# Reading an antibody interface with a DUF2283 protein

The target was a bacterial DUF2283 domain-containing protein: MILEYHPETDMLYIKLMEGISTESEEITPGVVLDFDERNYVIGIEIEDASKFVDLSRLELKALPLADLILTERAPTAG

The starting binder was an antibody Fv: VH: QVQLVQSGAEVKKPGASVKVSCKASGYWFTKHLIHWVRQAPGQGLEWMGYIYPYNGITKYNEKFKGKATMTSDTSASTAYMELSSLRSDDTAVYYCARRGEGRDKALNYWGQGTTVTVSS VL: DIVMTQSPSTLSASVGDRVTITCKASQSVTYHLAWYQQKPGKAPKLLISDASTLQSGVPSRFSGSGSGTEFTLTISSLQPDDFATYFCQQNYKSPYTFGQGTKLEIK

This is the structural model for those sequences.
């Protein structure tokens, strides 16, 4: 699972599984589900994320993680 | 490098059919959808549909259901589009296309186009 | 179907001009909007994806902005290579419709 914040657009993307997103549906204002070709939800798009999501804290409970990867947004290449 | 190479131009009479091919290279063919887009002479672009070679699932623009049939051959890394019961208004350039890497749905890779001309 | 409307249909401009092309969707497509350039006899070339993401190898004079229903493509200083037809496309909901195109011509 990947959590990816896009500061340029204030959008939080949650990648639930690998796949190709073929359809999208806004289920409530500012929350979009991404579906693959079999209609499985593979991603969630949250608009205006800084207003509707607490981006300052992440709690992970009972996840069977093998790895945890924290990546800063890449700095501008000099 | 990703490359999509299409079959050559076709001239057909009304009522015939045509099968356009799109040979993919530079990536694992089953990893990406192949989209088909048409452009009538002097006109804009129309999305026709896609095929996912991994599982053979297709999605068609409703305008082209019954006209177009999209298939693929994974052993040949080739997608096909067959147009049936051709009419003069099927005259167009037909492109295959593939999206780029990542989450973007935009079409980054395009075939060179196949001109299909339908005339009596 | 989501209707994509571009304006203007034809734009005349000189080398060095700043040009703006607009694309309006009949309903929100969020940011799932792409811009393509097409020259005569050639396949379309992707310039901008996700409304504002510049594609690799595309000159930085190209930029995109907007979300929801209104989008713009801007060329900050027009070059001779930029005279072409430009299309927007929504890829939010099938059928993934294109705008009618904007032909950019030498003034």
């Amino acid at each position: 699972m990947i959590l990816e914040y896009h500061p340029e657009t204030d959008m939080l993307y949650i990648k639930l599984m690998e796949g190709i997103s073929t359809e999208s549906e806004e289920i409530t204002p500012g929350v979009v589900l991404d579906f693959d070709e079999r209609n499985y939800v593979i991603g969630i798009e949250i608009e205006d994320a800084s207003k509707f999501v607490d981006l300052s804290r992440l709690e992970l409970k009972a996840l069977p993680l093998a790895d945890l990867i924290l990546t800063e947004r890449a700095p501008t290449a000099g | 490098q990703v490359q999509l190479v299409q079959s050559g131009a076709e001239v057909k009479k009304p009522g015939a059919s045509v099968k356009v091919s799109c040979k993919a290279s530079g990536y694992w063919f089953t990893k990406h959808l192949i989209h088909w887009v048409r452009q009538a002479p002097g006109q804009g672009l129309e999305w026709m549909g896609y095929i996912y070679p991994y599982n053979g699932i297709t999605k068609y623009n409703e305008k082209f259901k019954g006209k177009a049939t999209m298939t693929s051959d994974t052993s040949a890394s080739t997608a096909y589009m067959e147009l049936s019961s051709l009419r003069s208004d099927d005259t167009a350039v037909y492109y295959c296309a593939r999206r780029g890497e990542g989450r973007d749905k935009a079409l980054n890779y395009w075939g060179q186009g196949t001109t299909v001309t339908v005339s009596s | 179907d989501i209707v994509m409307t571009q304006s203007p249909s034809t734009l005349s401009a000189s080398v060095g001009d700043r040009v703006t092309i607009t694309c309006k969707a009949s309903q929100s497509v969020t940011y799932h909007l792409a811009w393509y350039q097409q020259k005569p006899g050639k396949a379309p070339k992707l310039l901008i994806s996700d409304a504002s993401t510049l594609q690799s190898g595309v000159p930085s004079r190209f930029s995109g902005s907007g979300s929801g229903t209104e989008f713009t493509l801007t060329i900050s200083s027009l070059q001779p290579d930029d005279f072409a037809t430009y299309f927007c496309q929504q890829n939010y909901k099938s059928p993934y419709t294109f705008g009618q195109g904007t032909k950019l011509e030498i003034k």

The site centred on target residues I20 to E26, which ran from a loop into a strand, with the acidic D34, E37 and E45 nearby. Numbering is sequential along each chain and follows no antibody scheme. Every structure and binding outcome here came from prediction, and none was measured.

## The light chain at target E23

The first mutant carried light-chain S94→E. The serine had hydrogen-bonded to target E23 through both backbone and side chain. The mutant was predicted to bind on par with the parent sequence, the best design so far, which was kept. Glutamate retained the backbone bond but brought like charges together, a cost perhaps offset by new contacts, including a salt bridge from heavy-chain R103 to target D34.

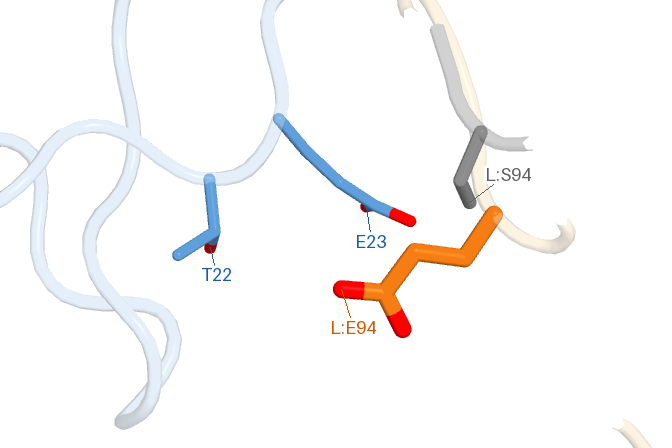
Light-chain S94→E beside target T22 and E23, with the old side chain gray, the new one orange and target residues blue. Throughout, dashed lines are the polar contacts of just the one model drawn; the text goes by what most predictions agree on, which may be fewer bonds.

## The heavy chain around target I20 and E37

Heavy-chain Y52→Q and R99→F came together. The tyrosine had rested against target I20 and E37, while the arginine touched I20 and hydrogen-bonded to the S21 backbone. Predicted engagement was reduced, and the pair was dropped. Glutamine reached only E37 and phenylalanine only I20, so either lost contact could have mattered.

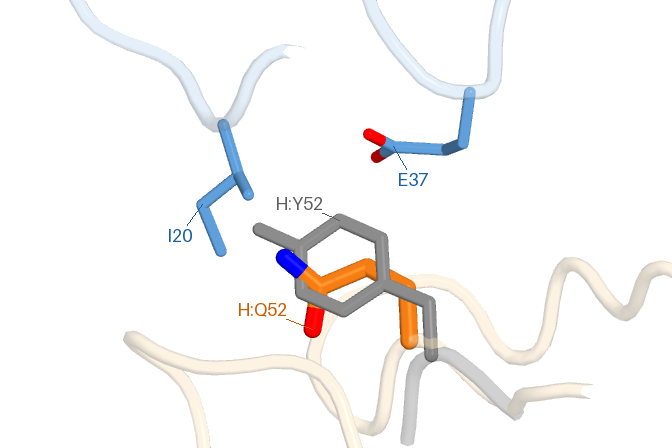
Heavy-chain Y52→Q with target I20 and E37.

Next, heavy-chain Y50→F and Y52→R replaced the rings lying against target T22 and against I20 and E37, respectively. According to the model, binding likely fell sharply, so the parent sequence stood. No reliable placement on the target emerged, leaving no contacts to explain the loss.

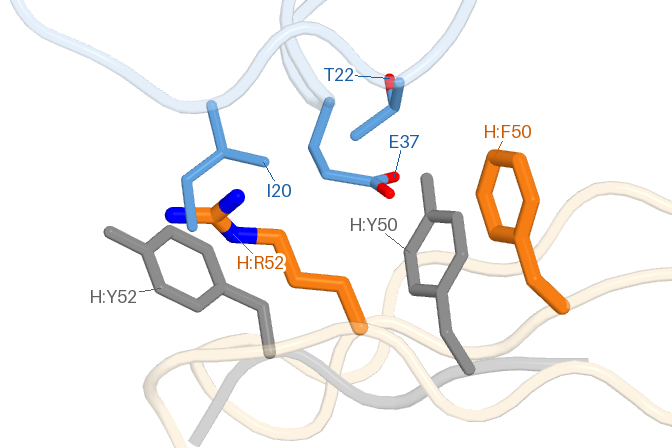
Heavy-chain Y50→F and Y52→R with target I20, T22 and E37.

Heavy-chain K31→D and Y52→F changed a lysine that grazed target I20 and the same tyrosine over I20 and E37. This mutant likely bound about as well as the parent sequence and was not adopted. Aspartate stayed peripheral, and phenylalanine kept both contacts, suggesting that the ring mattered more than its hydroxyl.

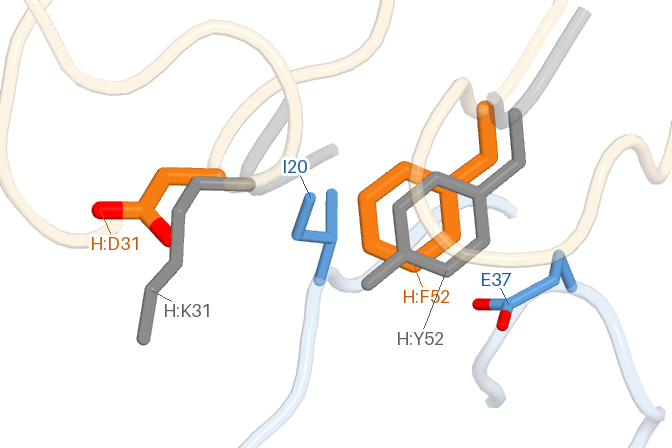
Heavy-chain K31→D and Y52→F with target I20 and E37.

## The CDR3 loops along target S21 to S24

Heavy-chain K105→R altered a lysine that lay against target S21 and hydrogen-bonded to S24. Predicted engagement improved greatly, and this became the parent sequence. Arginine hydrogen-bonded to the target's S21 and E23 backbones and S21 and S24 side chains, packed along S21 to E23, and formed a salt bridge with D34. Its broad guanidinium group probably reached more partners at once than lysine's single amine could.

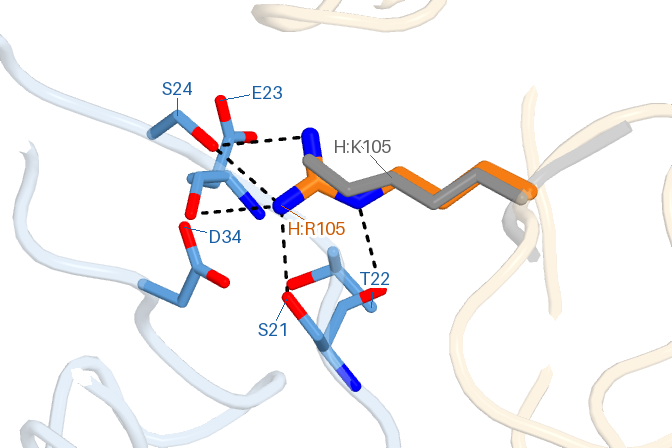
Heavy-chain K105→R with target S21 to S24 and D34.

Heavy-chain K31→D returned, now with light-chain S94→L. The lysine had only brushed target I20, and the serine had made two hydrogen bonds to E23. The model indicated stronger binding, and both mutations were carried forward. Aspartate remained marginal, leucine kept the backbone bond while packing against target E23, and heavy-chain K59 gained a bond to the target's E37 backbone. Leucine's packing was a plausible cause, but neither mutation was tested alone.

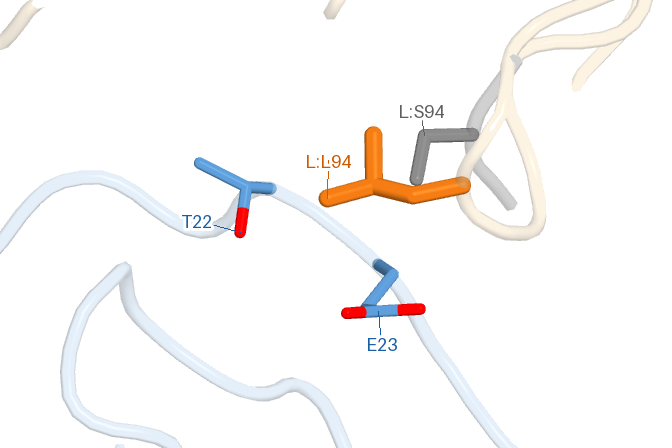
Light-chain S94→L with target T22 and E23.

Light-chain L94→Y then enlarged that residue lying against target E23. The mutant was likely a far poorer binder, so leucine stayed. Tyrosine contacted target T22 and E23 and hydrogen-bonded to the T22 backbone, but the backbone bond to E23 disappeared, as did heavy-chain K59's bond to target E37. The ring may have displaced a main chain that serine, glutamate and leucine all left in position.

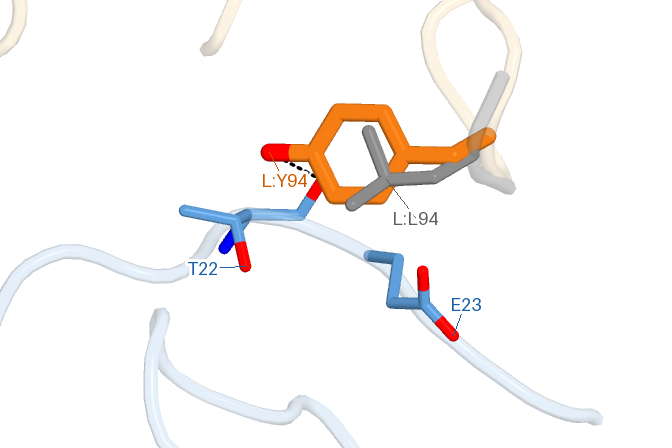
Light-chain L94→Y with target T22 and E23.

Heavy-chain R105→G was paired with light-chain Y31→R. The arginine had held its network with target S21 to S24 and D34, and the tyrosine had packed and hydrogen-bonded against E45. Computed engagement improved, making this the parent sequence. Glycine made no lasting contact, and the new arginine only skimmed target T9 and E47. However, heavy-chain R103 gained packing against target D34 and E45, as did light-chain T30 against target E26. The loops may have settled differently, but the contacts did not fully explain the gain or show which mutation supplied it.

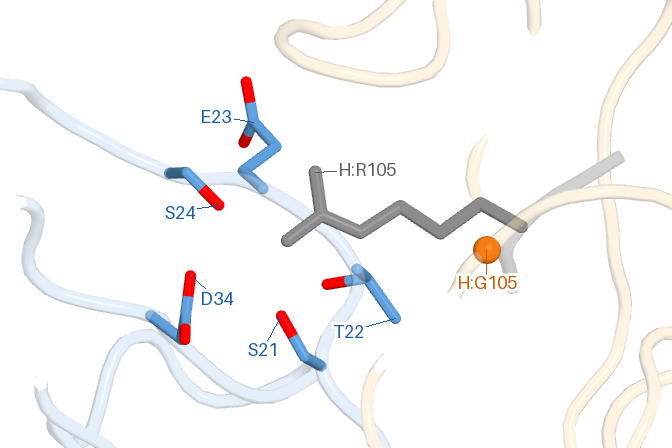
Heavy-chain R105→G with target S21 to S24 and D34.

## The aromatic contacts of CDR-H2 and CDR-L3

Heavy-chain Y50→Q came with light-chain K93→D. The tyrosine had touched target T22 and E37, while the lysine bonded to the S24 backbone and formed a salt bridge with E25. From what the model said, binding was greatly diminished, and the pair was set aside. The complex was too uncertain to read, though charge repulsion at target E25 and lost ring packing were both plausible.

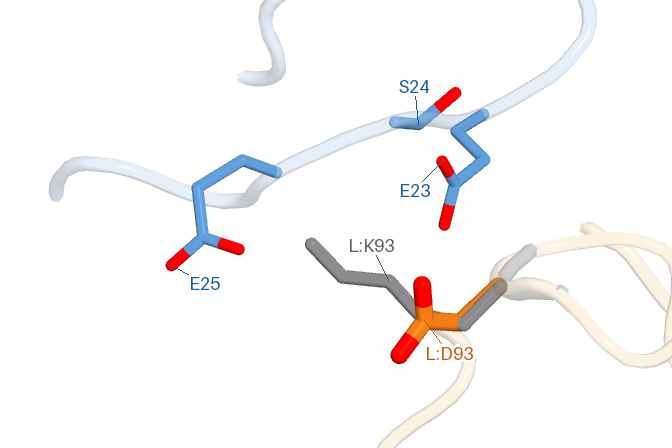
Light-chain K93→D, overlaid on the parent sequence's pose, with target E23, S24 and E25.

Light-chain R31→W and Y92→W introduced two tryptophans. The arginine had hardly reached target T9 and E47. The tyrosine had paired backbone to backbone with S24, packed against S24 and E25, and hydrogen-bonded to the E26 backbone. Much poorer binding was predicted, and neither mutation was kept. No dependable binding geometry resulted, so crowding by the larger rings remained a guess.

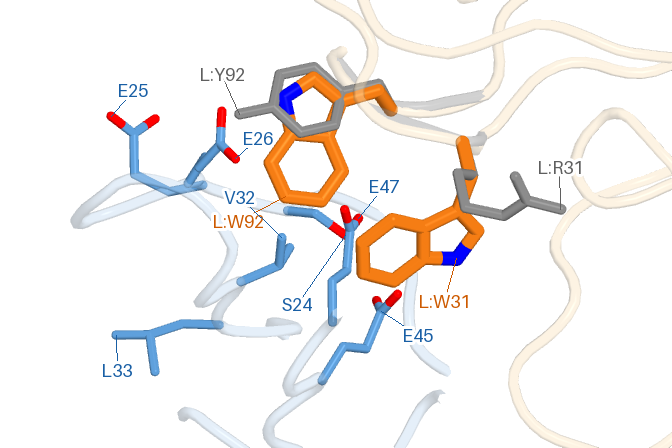
Light-chain R31→W and Y92→W, overlaid on the parent sequence's pose, with target residues including S24 to E26, E45 and E47.

Heavy-chain Y52→N and R99→Q revisited the two residues covering target I20, which also contacted E37 and S21, respectively. Modelled engagement declined, leaving the parent sequence unchanged. Asparagine hydrogen-bonded to target E37 and glutamine to the S21 backbone, while heavy-chain R103 shifted its contacts. Neither new residue packed against target I20, suggesting that polar bonds could not replace cover for this hydrophobic side chain.

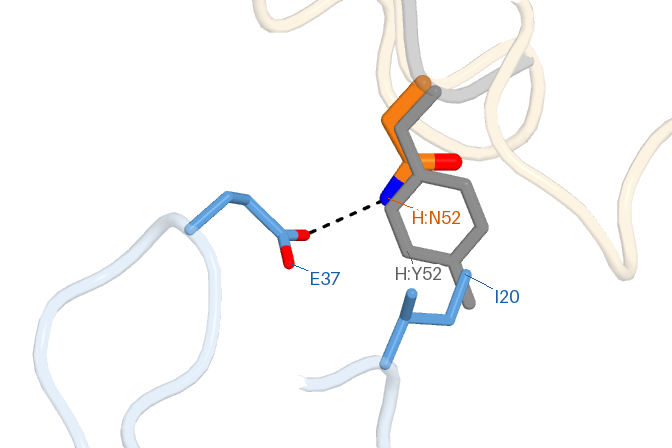
Heavy-chain Y52→N with target I20 and E37.

Heavy-chain Y52→R and light-chain Y92→S replaced one ring on target I20 and E37 and another along S24 to E26. The model pointed to far weaker binding, and the pair was dropped. It gave no trustworthy complex, so the loss could not be traced to either ring.

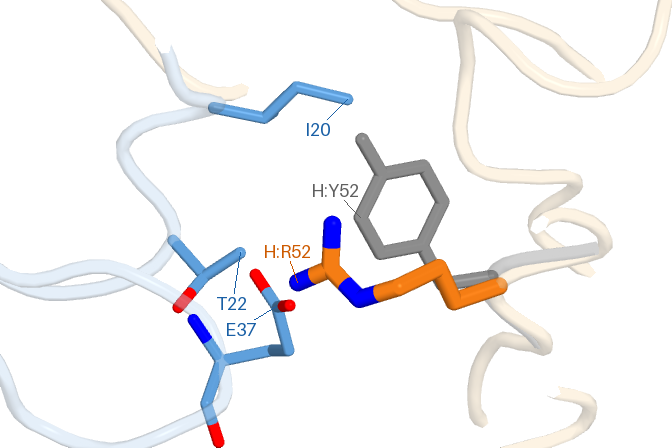
Heavy-chain Y52→R, overlaid on the parent sequence's pose, with target I20, T22 and E37.

Light-chain Y92→L changed only the tyrosine along target S24 to E26. This was likely a poorer binder than the parent sequence, so tyrosine stayed. Leucine preserved the backbone pairing and packing at target S24 but lost E25 and E26. Light-chain H32 and K93 also lost their bonds to target S24, and K93 its salt bridge to E25. The tyrosine probably both spanned the strand and steadied its neighbours.

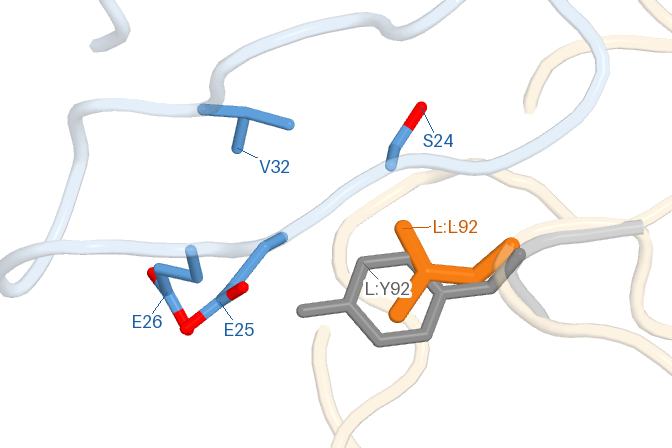
Light-chain Y92→L with target S24 to E26 and V32.

## Charged residues of the CDR3 loops

Heavy-chain R103→K accompanied light-chain K93→F. The arginine had lain against target Y13, D34 and E45, forming a salt bridge with E45, and the lysine had engaged S24 and E25. Predicted engagement fell steeply, and the parent sequence was retained. No reliable contacts could be read, but disturbing either salt bridge might have been costly on this acidic surface.

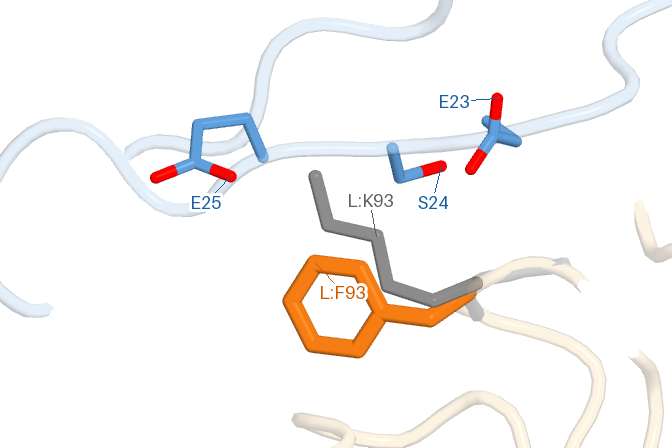
Light-chain K93→F, overlaid on the parent sequence's pose, with target E23, S24 and E25.

Heavy-chain E101→D shortened a residue with no persistent target contact. By the model's account, it likely had little effect on binding, and it was not adopted. Aspartate kept the charge and likewise made no stable contact, which probably explained the tolerance.

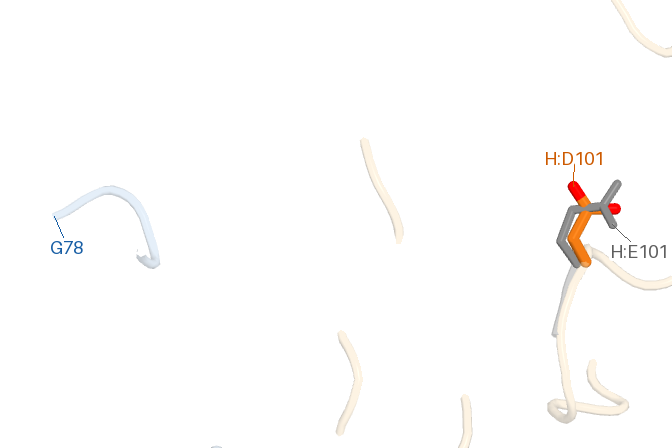
Heavy-chain E101→D with target G78.

## The whole interface

The best design carried heavy-chain K31→D and K105→G (by way of arginine), with light-chain Y31→R and S94→L. It was predicted to bind far better than the start.

Its sequence was: VH: QVQLVQSGAEVKKPGASVKVSCKASGYWFTDHLIHWVRQAPGQGLEWMGYIYPYNGITKYNEKFKGKATMTSDTSASTAYMELSSLRSDDTAVYYCARRGEGRDGALNYWGQGTTVTVSS VL: DIVMTQSPSTLSASVGDRVTITCKASQSVTRHLAWYQQKPGKAPKLLISDASTLQSGVPSRFSGSGSGTEFTLTISSLQPDDFATYFCQQNYKLPYTFGQGTKLEIK

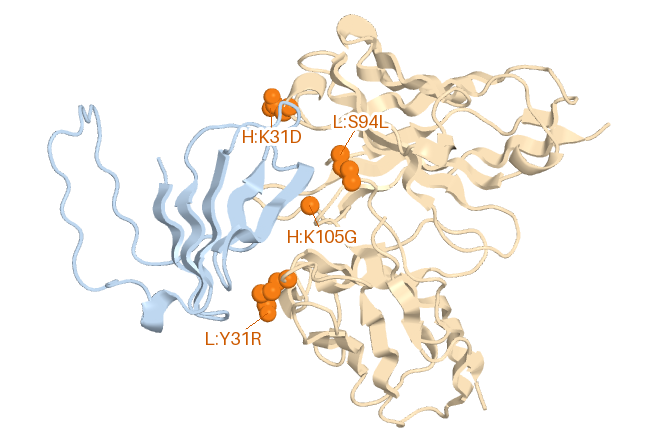
The final complex, with the target pale blue, the binder pale orange and side chains differing from the start as orange spheres.

On the heavy chain, the predictions favored an aromatic ring at position 52 over target I20 and E37, supported by Y50 and R99, and R103 against target Y13, D34 and E45. These preferences all came from paired mutations. At heavy-chain 105, arginine was favored over lysine, yet glycine served when accompanied by light-chain R31.

On the light chain, they favored tyrosine at 92 along target S24 to E26 and, less directly, lysine at 93 facing target E25 and leucine at 94 with its backbone bond to target E23 intact. They argued against tyrosine at light-chain 94, leucine at light-chain 92, and combinations that uncovered target I20 or removed the positive charge beside target E25.